# Designing an antibody against PqqD

The target is coenzyme PQQ synthesis protein D (PqqD) from Desulfitobacteriaceae, or possibly one domain of it. Its binding site spans strands and helices, with a hydrophobic patch bordered by charged residues.

Target sequence: MIMRNKEILLNSIVERRKDLPVTEIDGEKVMMNMDKGKYYGMDAVGSRIWNLMEEKQSVDEIVQTLLDEYEVDLLTCQQEVLEFFNMLYNEKLLNLADAR

Starting antibody Fv: VH: EVQLQQSGPELVQPGASVKISCKTSGYPRLYNEMHWVKQSHGKSLEWIGGISPVTGKASYKQSFKDKATLTVDKSSSTAYMELNSLTSEDSAVYYCATSAKPYWGQGTLVTVSA VL: DILLTQSPAILSVSPGERVSFSCRASQSVDDYLHWFQQRINGSPRLLIEYASTLASGIPSRFSGSGSGTDFTLTINSVESEDIADYYCQQDNSEPYTFGSGTKLEIK

Every structure and every verdict on binding here comes from computation, not from experiment. Residues are numbered sequentially along each chain, without an antibody numbering scheme. Each mutant is compared with the parent sequence, meaning the best design so far, which changes only when a mutant ranks better.

## Mutant 1

Heavy-chain L30 rests against target Y40, F84, M87 and L88. Light-chain D30 has no steady contact, and light-chain S52 grazes target M3 and R4. How does heavy-chain L30->N + light-chain D30->Y + light-chain S52->D fare?

It ranks far worse, with no reliable binding pose. Placing polar asparagine against a hydrophobic patch is the likely problem, though the other substitutions may contribute.

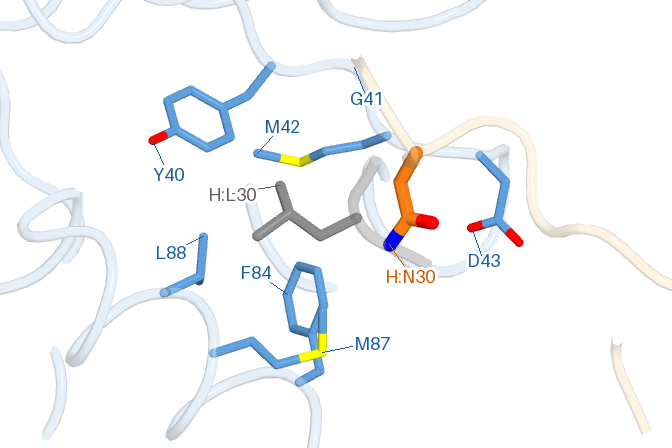
Heavy-chain L30->N overlaid on the parent pose, with the old side chain gray, the new one orange and target residues, including Y40, F84 and M87, blue. In every panel, a dashed line is a polar contact in that particular model; a bond that most other predictions lack is treated as absent in the text.

## Mutant 2

Heavy-chain V54 touches target V30, while heavy-chain Y103 only brushes target E83. What follows from heavy-chain V54->I + Y103->M?

This mutant ranks better and becomes the parent sequence. The isoleucine reaches target Y39 and Y40 as well as V30, while the methionine makes no lasting contact. Fuller packing by isoleucine's extra carbon probably explains the gain, but neither substitution is tested alone.

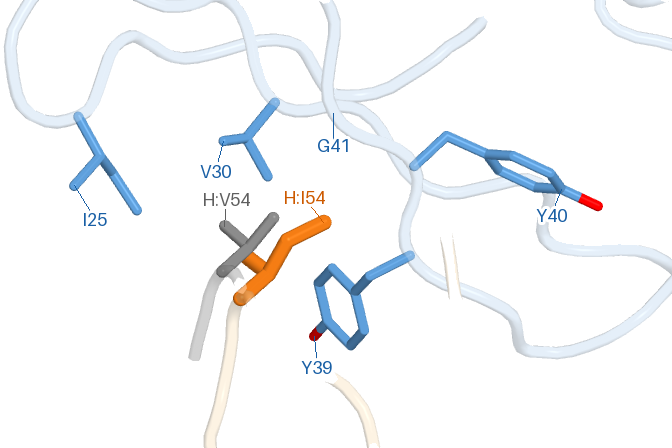
Heavy-chain V54->I beside target V30, Y39 and Y40.

## Mutant 3

Heavy-chain L30 now contacts target Y40, M42, F84, M87, L88 and L93, and heavy-chain I54 meets target V30, Y39 and Y40. What does heavy-chain L30->W + I54->R do?

The pair ranks far worse, and the antibody cannot be placed with confidence. Tryptophan may be too bulky, and arginine may bring charge onto a largely nonpolar surface.

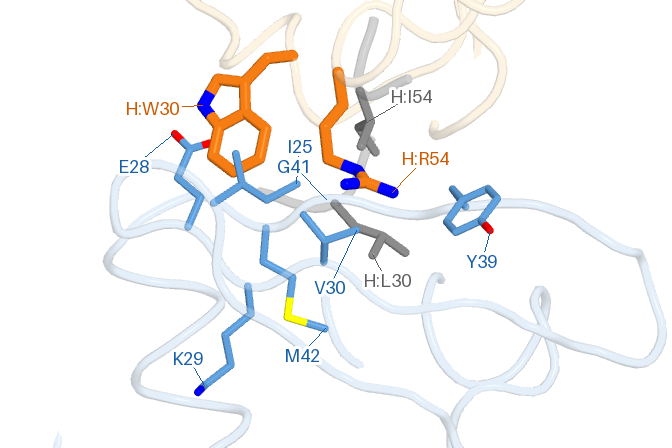
Heavy-chain L30->W + I54->R overlaid on the parent pose near target V30, Y39 and M42.

## Mutant 4

Heavy-chain L30 occupies the hydrophobic patch, while light-chain Y50 touches target N90 and hydrogen-bonds to target E91. Where does heavy-chain L30->S + light-chain Y50->G rank?

It ranks far worse, and no dependable complex emerges. Both substitutions strip away contacting atoms, so either could be responsible.

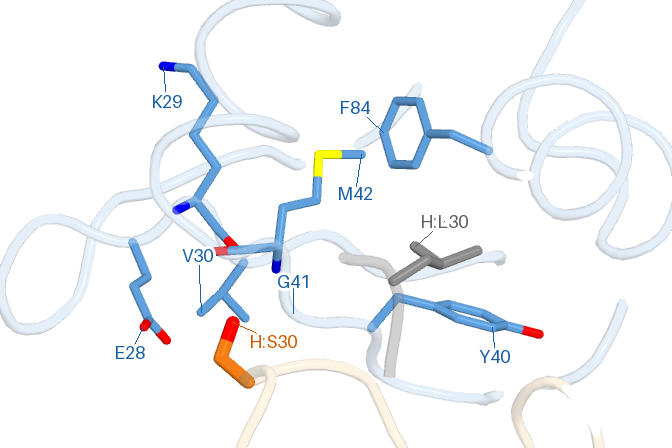
Heavy-chain L30->S overlaid on the parent pose near target Y40, M42 and F84.

## Mutant 5

Light-chain E94, in CDR-L3, forms a salt bridge with target K38. What is the effect of light-chain E94->Q?

The mutant ranks worse. Glutamine holds no steady contact, and heavy-chain E33 also loses its bridge to target K38. Because the two side chains are similar in size, the missing negative charge is the likely cause.

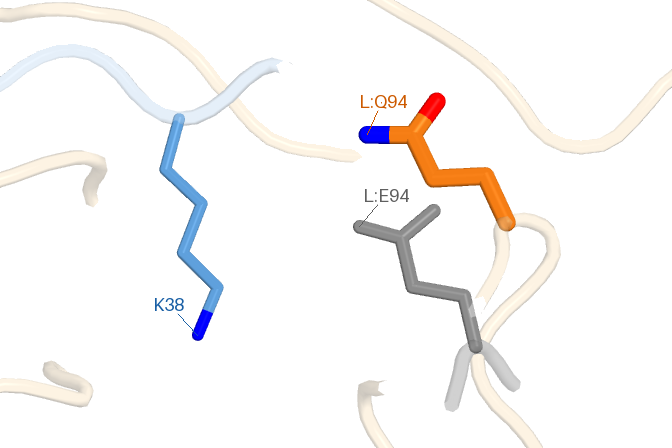
Light-chain E94->Q beside target K38.

## Mutant 6

Heavy-chain R29 forms salt bridges with target D43 and E80 and lies against V45 and F84. Heavy-chain L30 fills the hydrophobic patch, and light-chain D31 has no steady partner. What happens with heavy-chain R29->F + heavy-chain L30->Q + light-chain D31->Y?

The result ranks far worse and lacks a trustworthy pose. Removing charge beside acids while adding polarity beside hydrophobic residues plausibly mismatches both surfaces.

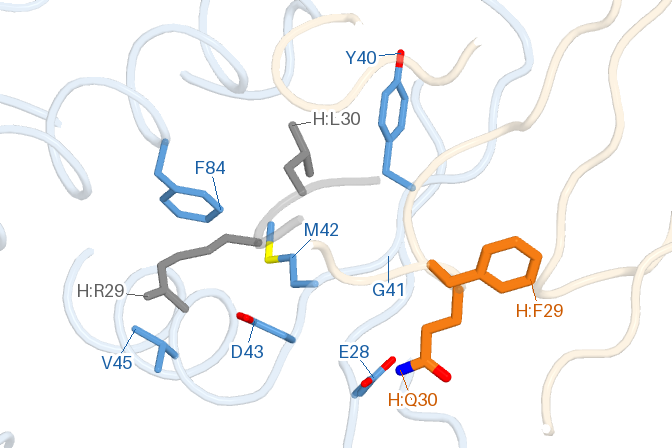
Heavy-chain R29->F + L30->Q overlaid on the parent pose near target Y40, D43 and F84.

## Mutant 7

Heavy-chain Y31 hydrogen-bonds to target E28, pairs backbones with target G41 and covers G41 and M42. Heavy-chain N32 touches target Y40. How does heavy-chain Y31->V + N32->I compare?

It ranks worse. Valine keeps the backbone bond but loses target E28 and M42, while isoleucine contacts target Y40 and E91. The loss of tyrosine's reach probably outweighs the added contact.

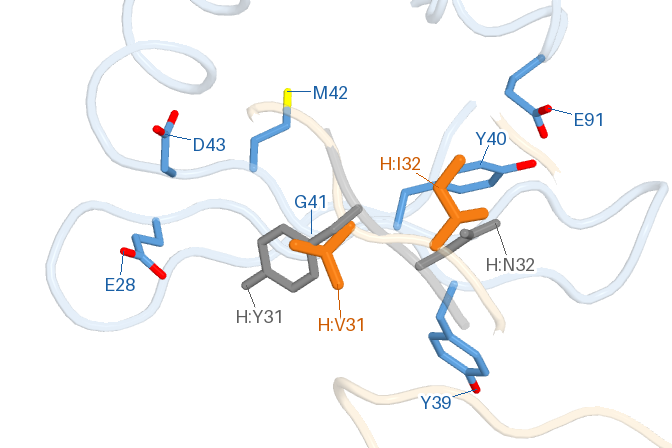
Heavy-chain Y31->V + N32->I with target E28, Y40, G41 and E91.

## Mutant 8

Heavy-chain M34 and S52 make no steady contacts, whereas heavy-chain I54 meets target V30, Y39 and Y40. What comes of heavy-chain M34->L + S52->N + I54->V?

The combination ranks worse, despite new salt bridges elsewhere. Valine touches target I25 and V30, asparagine only skims target Y39 and Y40, and leucine finds no partner. Weaker packing against the two tyrosines may be the cost.

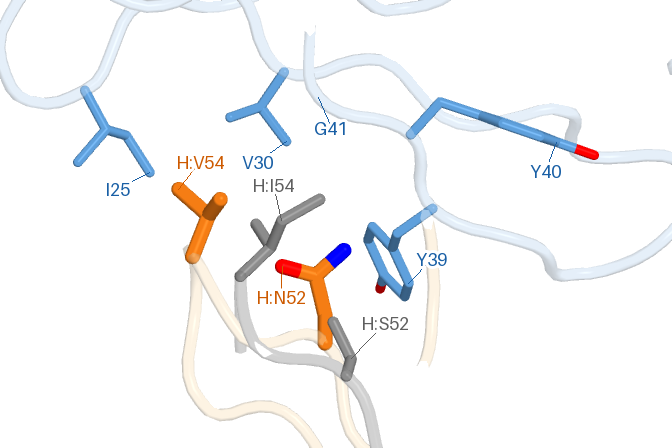
Heavy-chain S52->N + I54->V with target I25, V30, Y39 and Y40.

## Mutant 9

Heavy-chain K101, in CDR-H3, forms a salt bridge with target E83 and leans on target M87. How does heavy-chain K101->R rank?

It ranks about the same, so lysine stays. Arginine preserves both interactions, suggesting that either long, positive side chain serves.

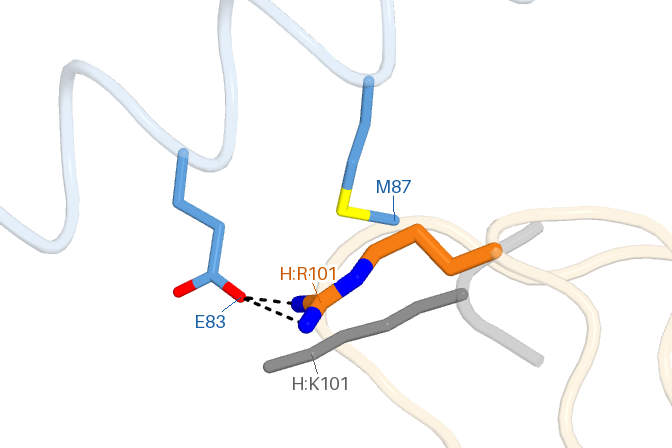
Heavy-chain K101->R beside target E83 and M87.

## Mutant 10

Heavy-chain K101 still engages target E83 and M87, while heavy-chain P102 has no steady contact. What about heavy-chain K101->L + P102->A?

This pair ranks worse. Leucine loses the salt bridge and scarcely reaches target M87, and alanine adds no contact. Lost charge is a likely reason, though removing proline could also alter the loop.

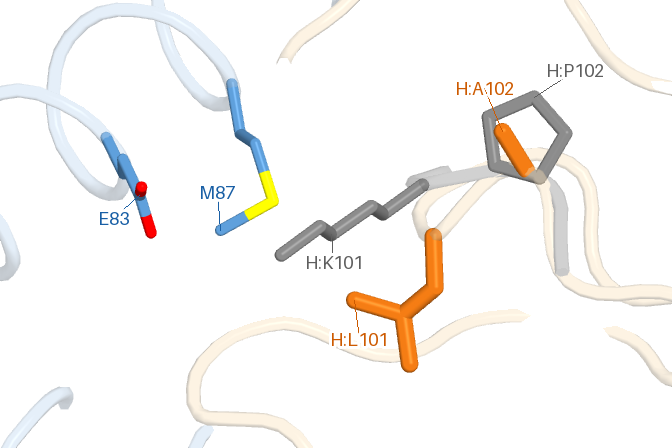
Heavy-chain K101->L + P102->A beside target E83 and M87.

## Mutant 11

Heavy-chain Y31 contacts target E28, G41 and M42, heavy-chain N32 touches target Y40, and heavy-chain I54 meets target V30, Y39 and Y40. How does heavy-chain Y31->W + N32->F + I54->H fare?

It ranks far worse, with no convincing pose. Three larger side chains may crowd the target's strands, but their effects cannot be separated.

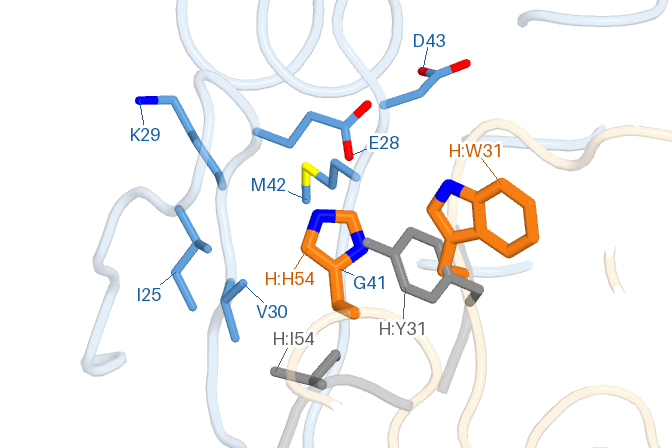
Heavy-chain Y31->W + I54->H overlaid on the parent pose near target E28, V30 and G41.

## Mutant 12

Heavy-chain Y31 hydrogen-bonds to target E28, and light-chain Y50 does likewise with target E91 while touching N90. What results from heavy-chain Y31->F + light-chain Y50->S?

The mutant ranks worse. Phenylalanine retains the contacts with target G41 and M42, but serine hardly reaches target N90. Both side-chain hydrogen bonds disappear, and either loss may matter.

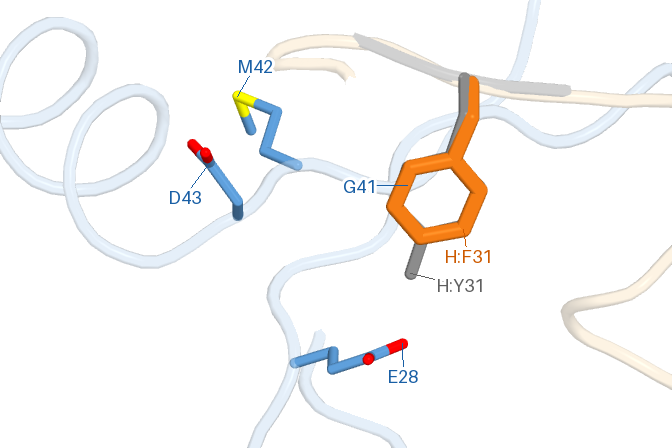
Heavy-chain Y31->F with target E28, G41 and M42.

## Mutant 13

Heavy-chain L30 nestles among target Y40, M42, F84, M87, L88 and L93. Where does heavy-chain L30->I rank?

It ranks worse. Isoleucine keeps only target Y40, M87 and L88. Since the two side chains are hydrophobic isomers, shape appears to matter: branching nearer the backbone probably fits the patch less well.

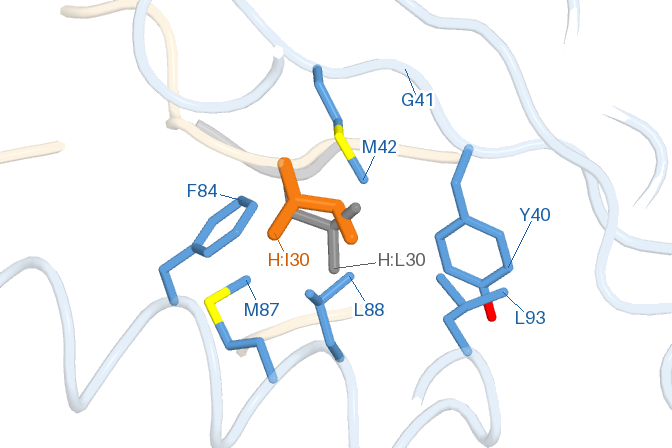
Heavy-chain L30->I among target Y40, M42, F84, M87, L88 and L93.

## Mutant 14

Heavy-chain Y27, in CDR-H1, has no steady contact with the target. What does heavy-chain Y27->K do?

It ranks better and is carried forward. Lysine forms a salt bridge with target E28 and touches target D43, so positive charge seems to suit this acidic edge.

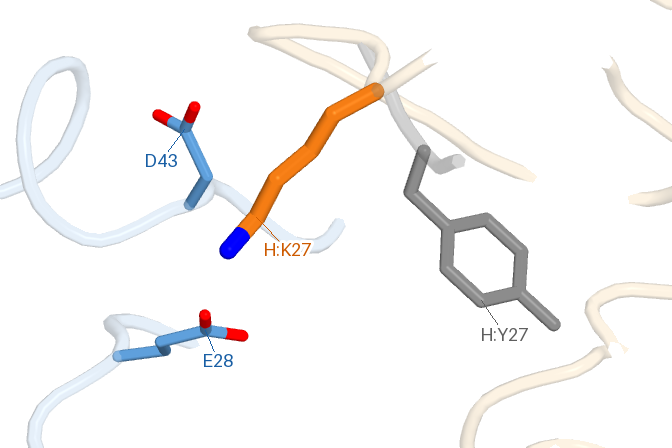
Heavy-chain Y27->K beside target E28 and D43.

## Mutant 15

Heavy-chain M34, also in CDR-H1, lacks a steady target partner. How does heavy-chain M34->R compare?

The ranking is essentially unchanged, and methionine stays. Arginine finds no partner either, presumably leaving its charge with little to contribute.

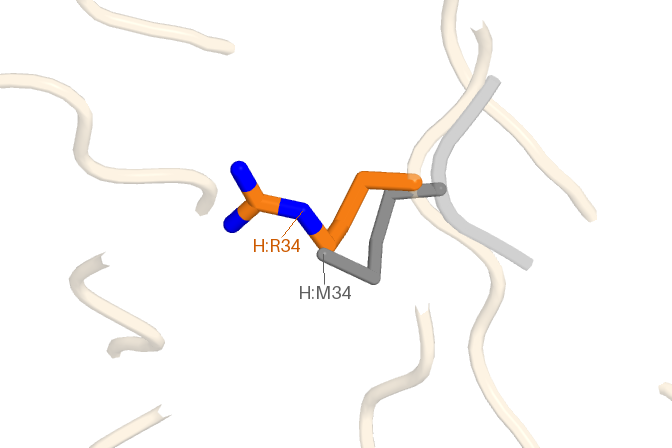
Heavy-chain M34->R, with no target residue close enough to draw.

## Mutant 16

Heavy-chain N32 touches target Y40, heavy-chain E33 forms a salt bridge with target K38, and light-chain Y32 lies against target K36 and K92. What follows from heavy-chain N32->W + heavy-chain E33->D + light-chain Y32->E?

The mutant ranks better, and all three substitutions enter the parent sequence. Tryptophan contacts target Y40 and E91, aspartate keeps the bridge, and glutamate grazes target R4, which light-chain Y50 now also meets. The broad tryptophan ring may improve packing, but no single substitution can be credited.

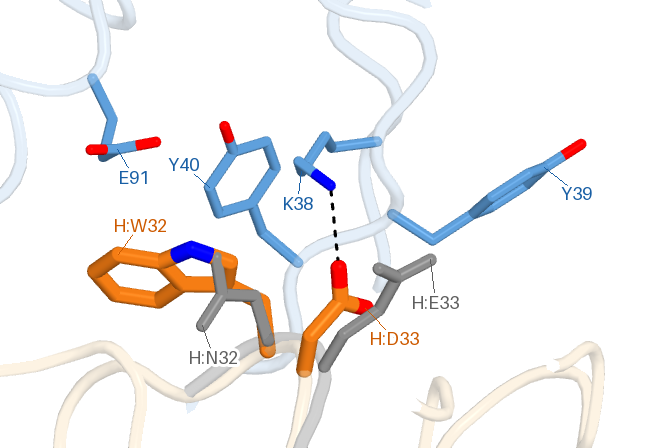
Heavy-chain N32->W + E33->D with target K38, Y40 and E91.

## Mutant 17

Heavy-chain R29 bridges to target D43 and E80 and lies along V45, G46 and F84. Heavy-chain I54 covers target V30, Y39 and Y40. What happens with heavy-chain R29->F + I54->L?

The pair ranks far worse, and the antibody adopts a different pose. Phenylalanine has no steady contact, while leucine lands on target L82. Losing arginine's salt bridges may unseat the loop, although the leucine could share the blame.

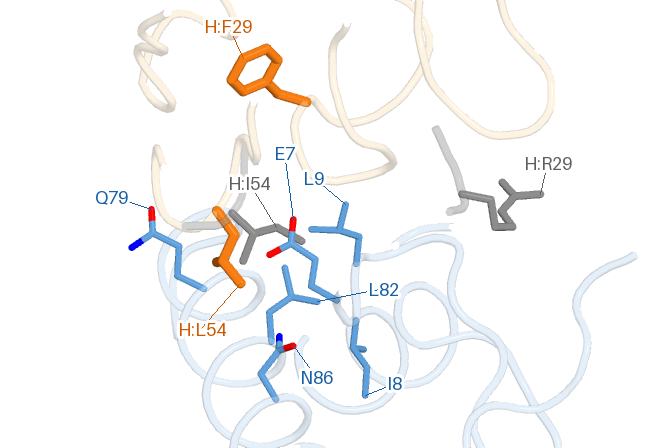
Heavy-chain R29->F + I54->L, with the parent overlaid on the mutant's pose, near target Q79, L82 and N86.

## The resulting design

Mutant 16 is the best overall and ranks far better than the start, with a confidently predicted interface. It carries heavy-chain Y27->K + N32->W + E33->D + V54->I + Y103->M and light-chain Y32->E.

Final sequences: VH: EVQLQQSGPELVQPGASVKISCKTSGKPRLYWDMHWVKQSHGKSLEWIGGISPITGKASYKQSFKDKATLTVDKSSSTAYMELNSLTSEDSAVYYCATSAKPMWGQGTLVTVSA VL: DILLTQSPAILSVSPGERVSFSCRASQSVDDELHWFQQRINGSPRLLIEYASTLASGIPSRFSGSGSGTDFTLTINSVESEDIADYYCQQDNSEPYTFGSGTKLEIK

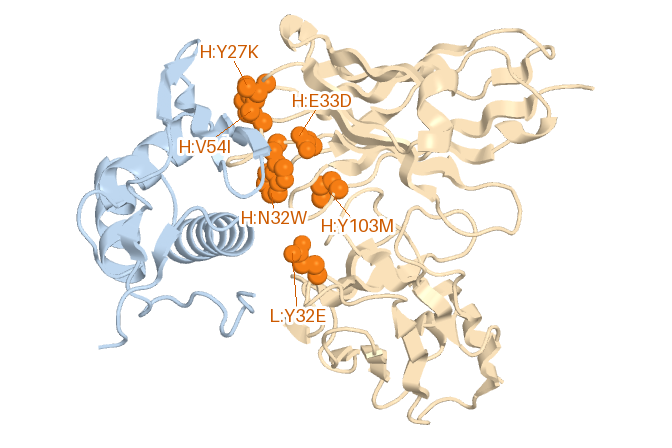
The final complex, with the target pale blue, the antibody pale orange and side chains that differ from the start as orange spheres.

## What this target wants

The predictions favor an interface centered on heavy-chain CDR-H1. Heavy-chain L30 fits the hydrophobic patch around target Y40, F84 and M87, where even isoleucine ranks worse. Positive heavy-chain K27 and R29 complement target E28, D43 and E80. Heavy-chain Y31 supplies a ring, a hydroxyl for target E28 and a backbone bond to target G41.

Around this center, the favored design places hydrophobic heavy-chain W32 and I54 against target Y40, though each arrives alongside other substitutions. The predictions also favor acidic side chains near target K38, at heavy-chain 33 and light-chain 94, and lysine or arginine at heavy-chain 101 for target E83.

For predicted binding, avoid changing heavy-chain L30 or neutralizing light-chain E94. Combined substitutions also argue, less directly, against removing the charge at heavy-chain 29 or 101, putting polar side chains at heavy-chain 54, or replacing heavy-chain Y31 or light-chain Y50.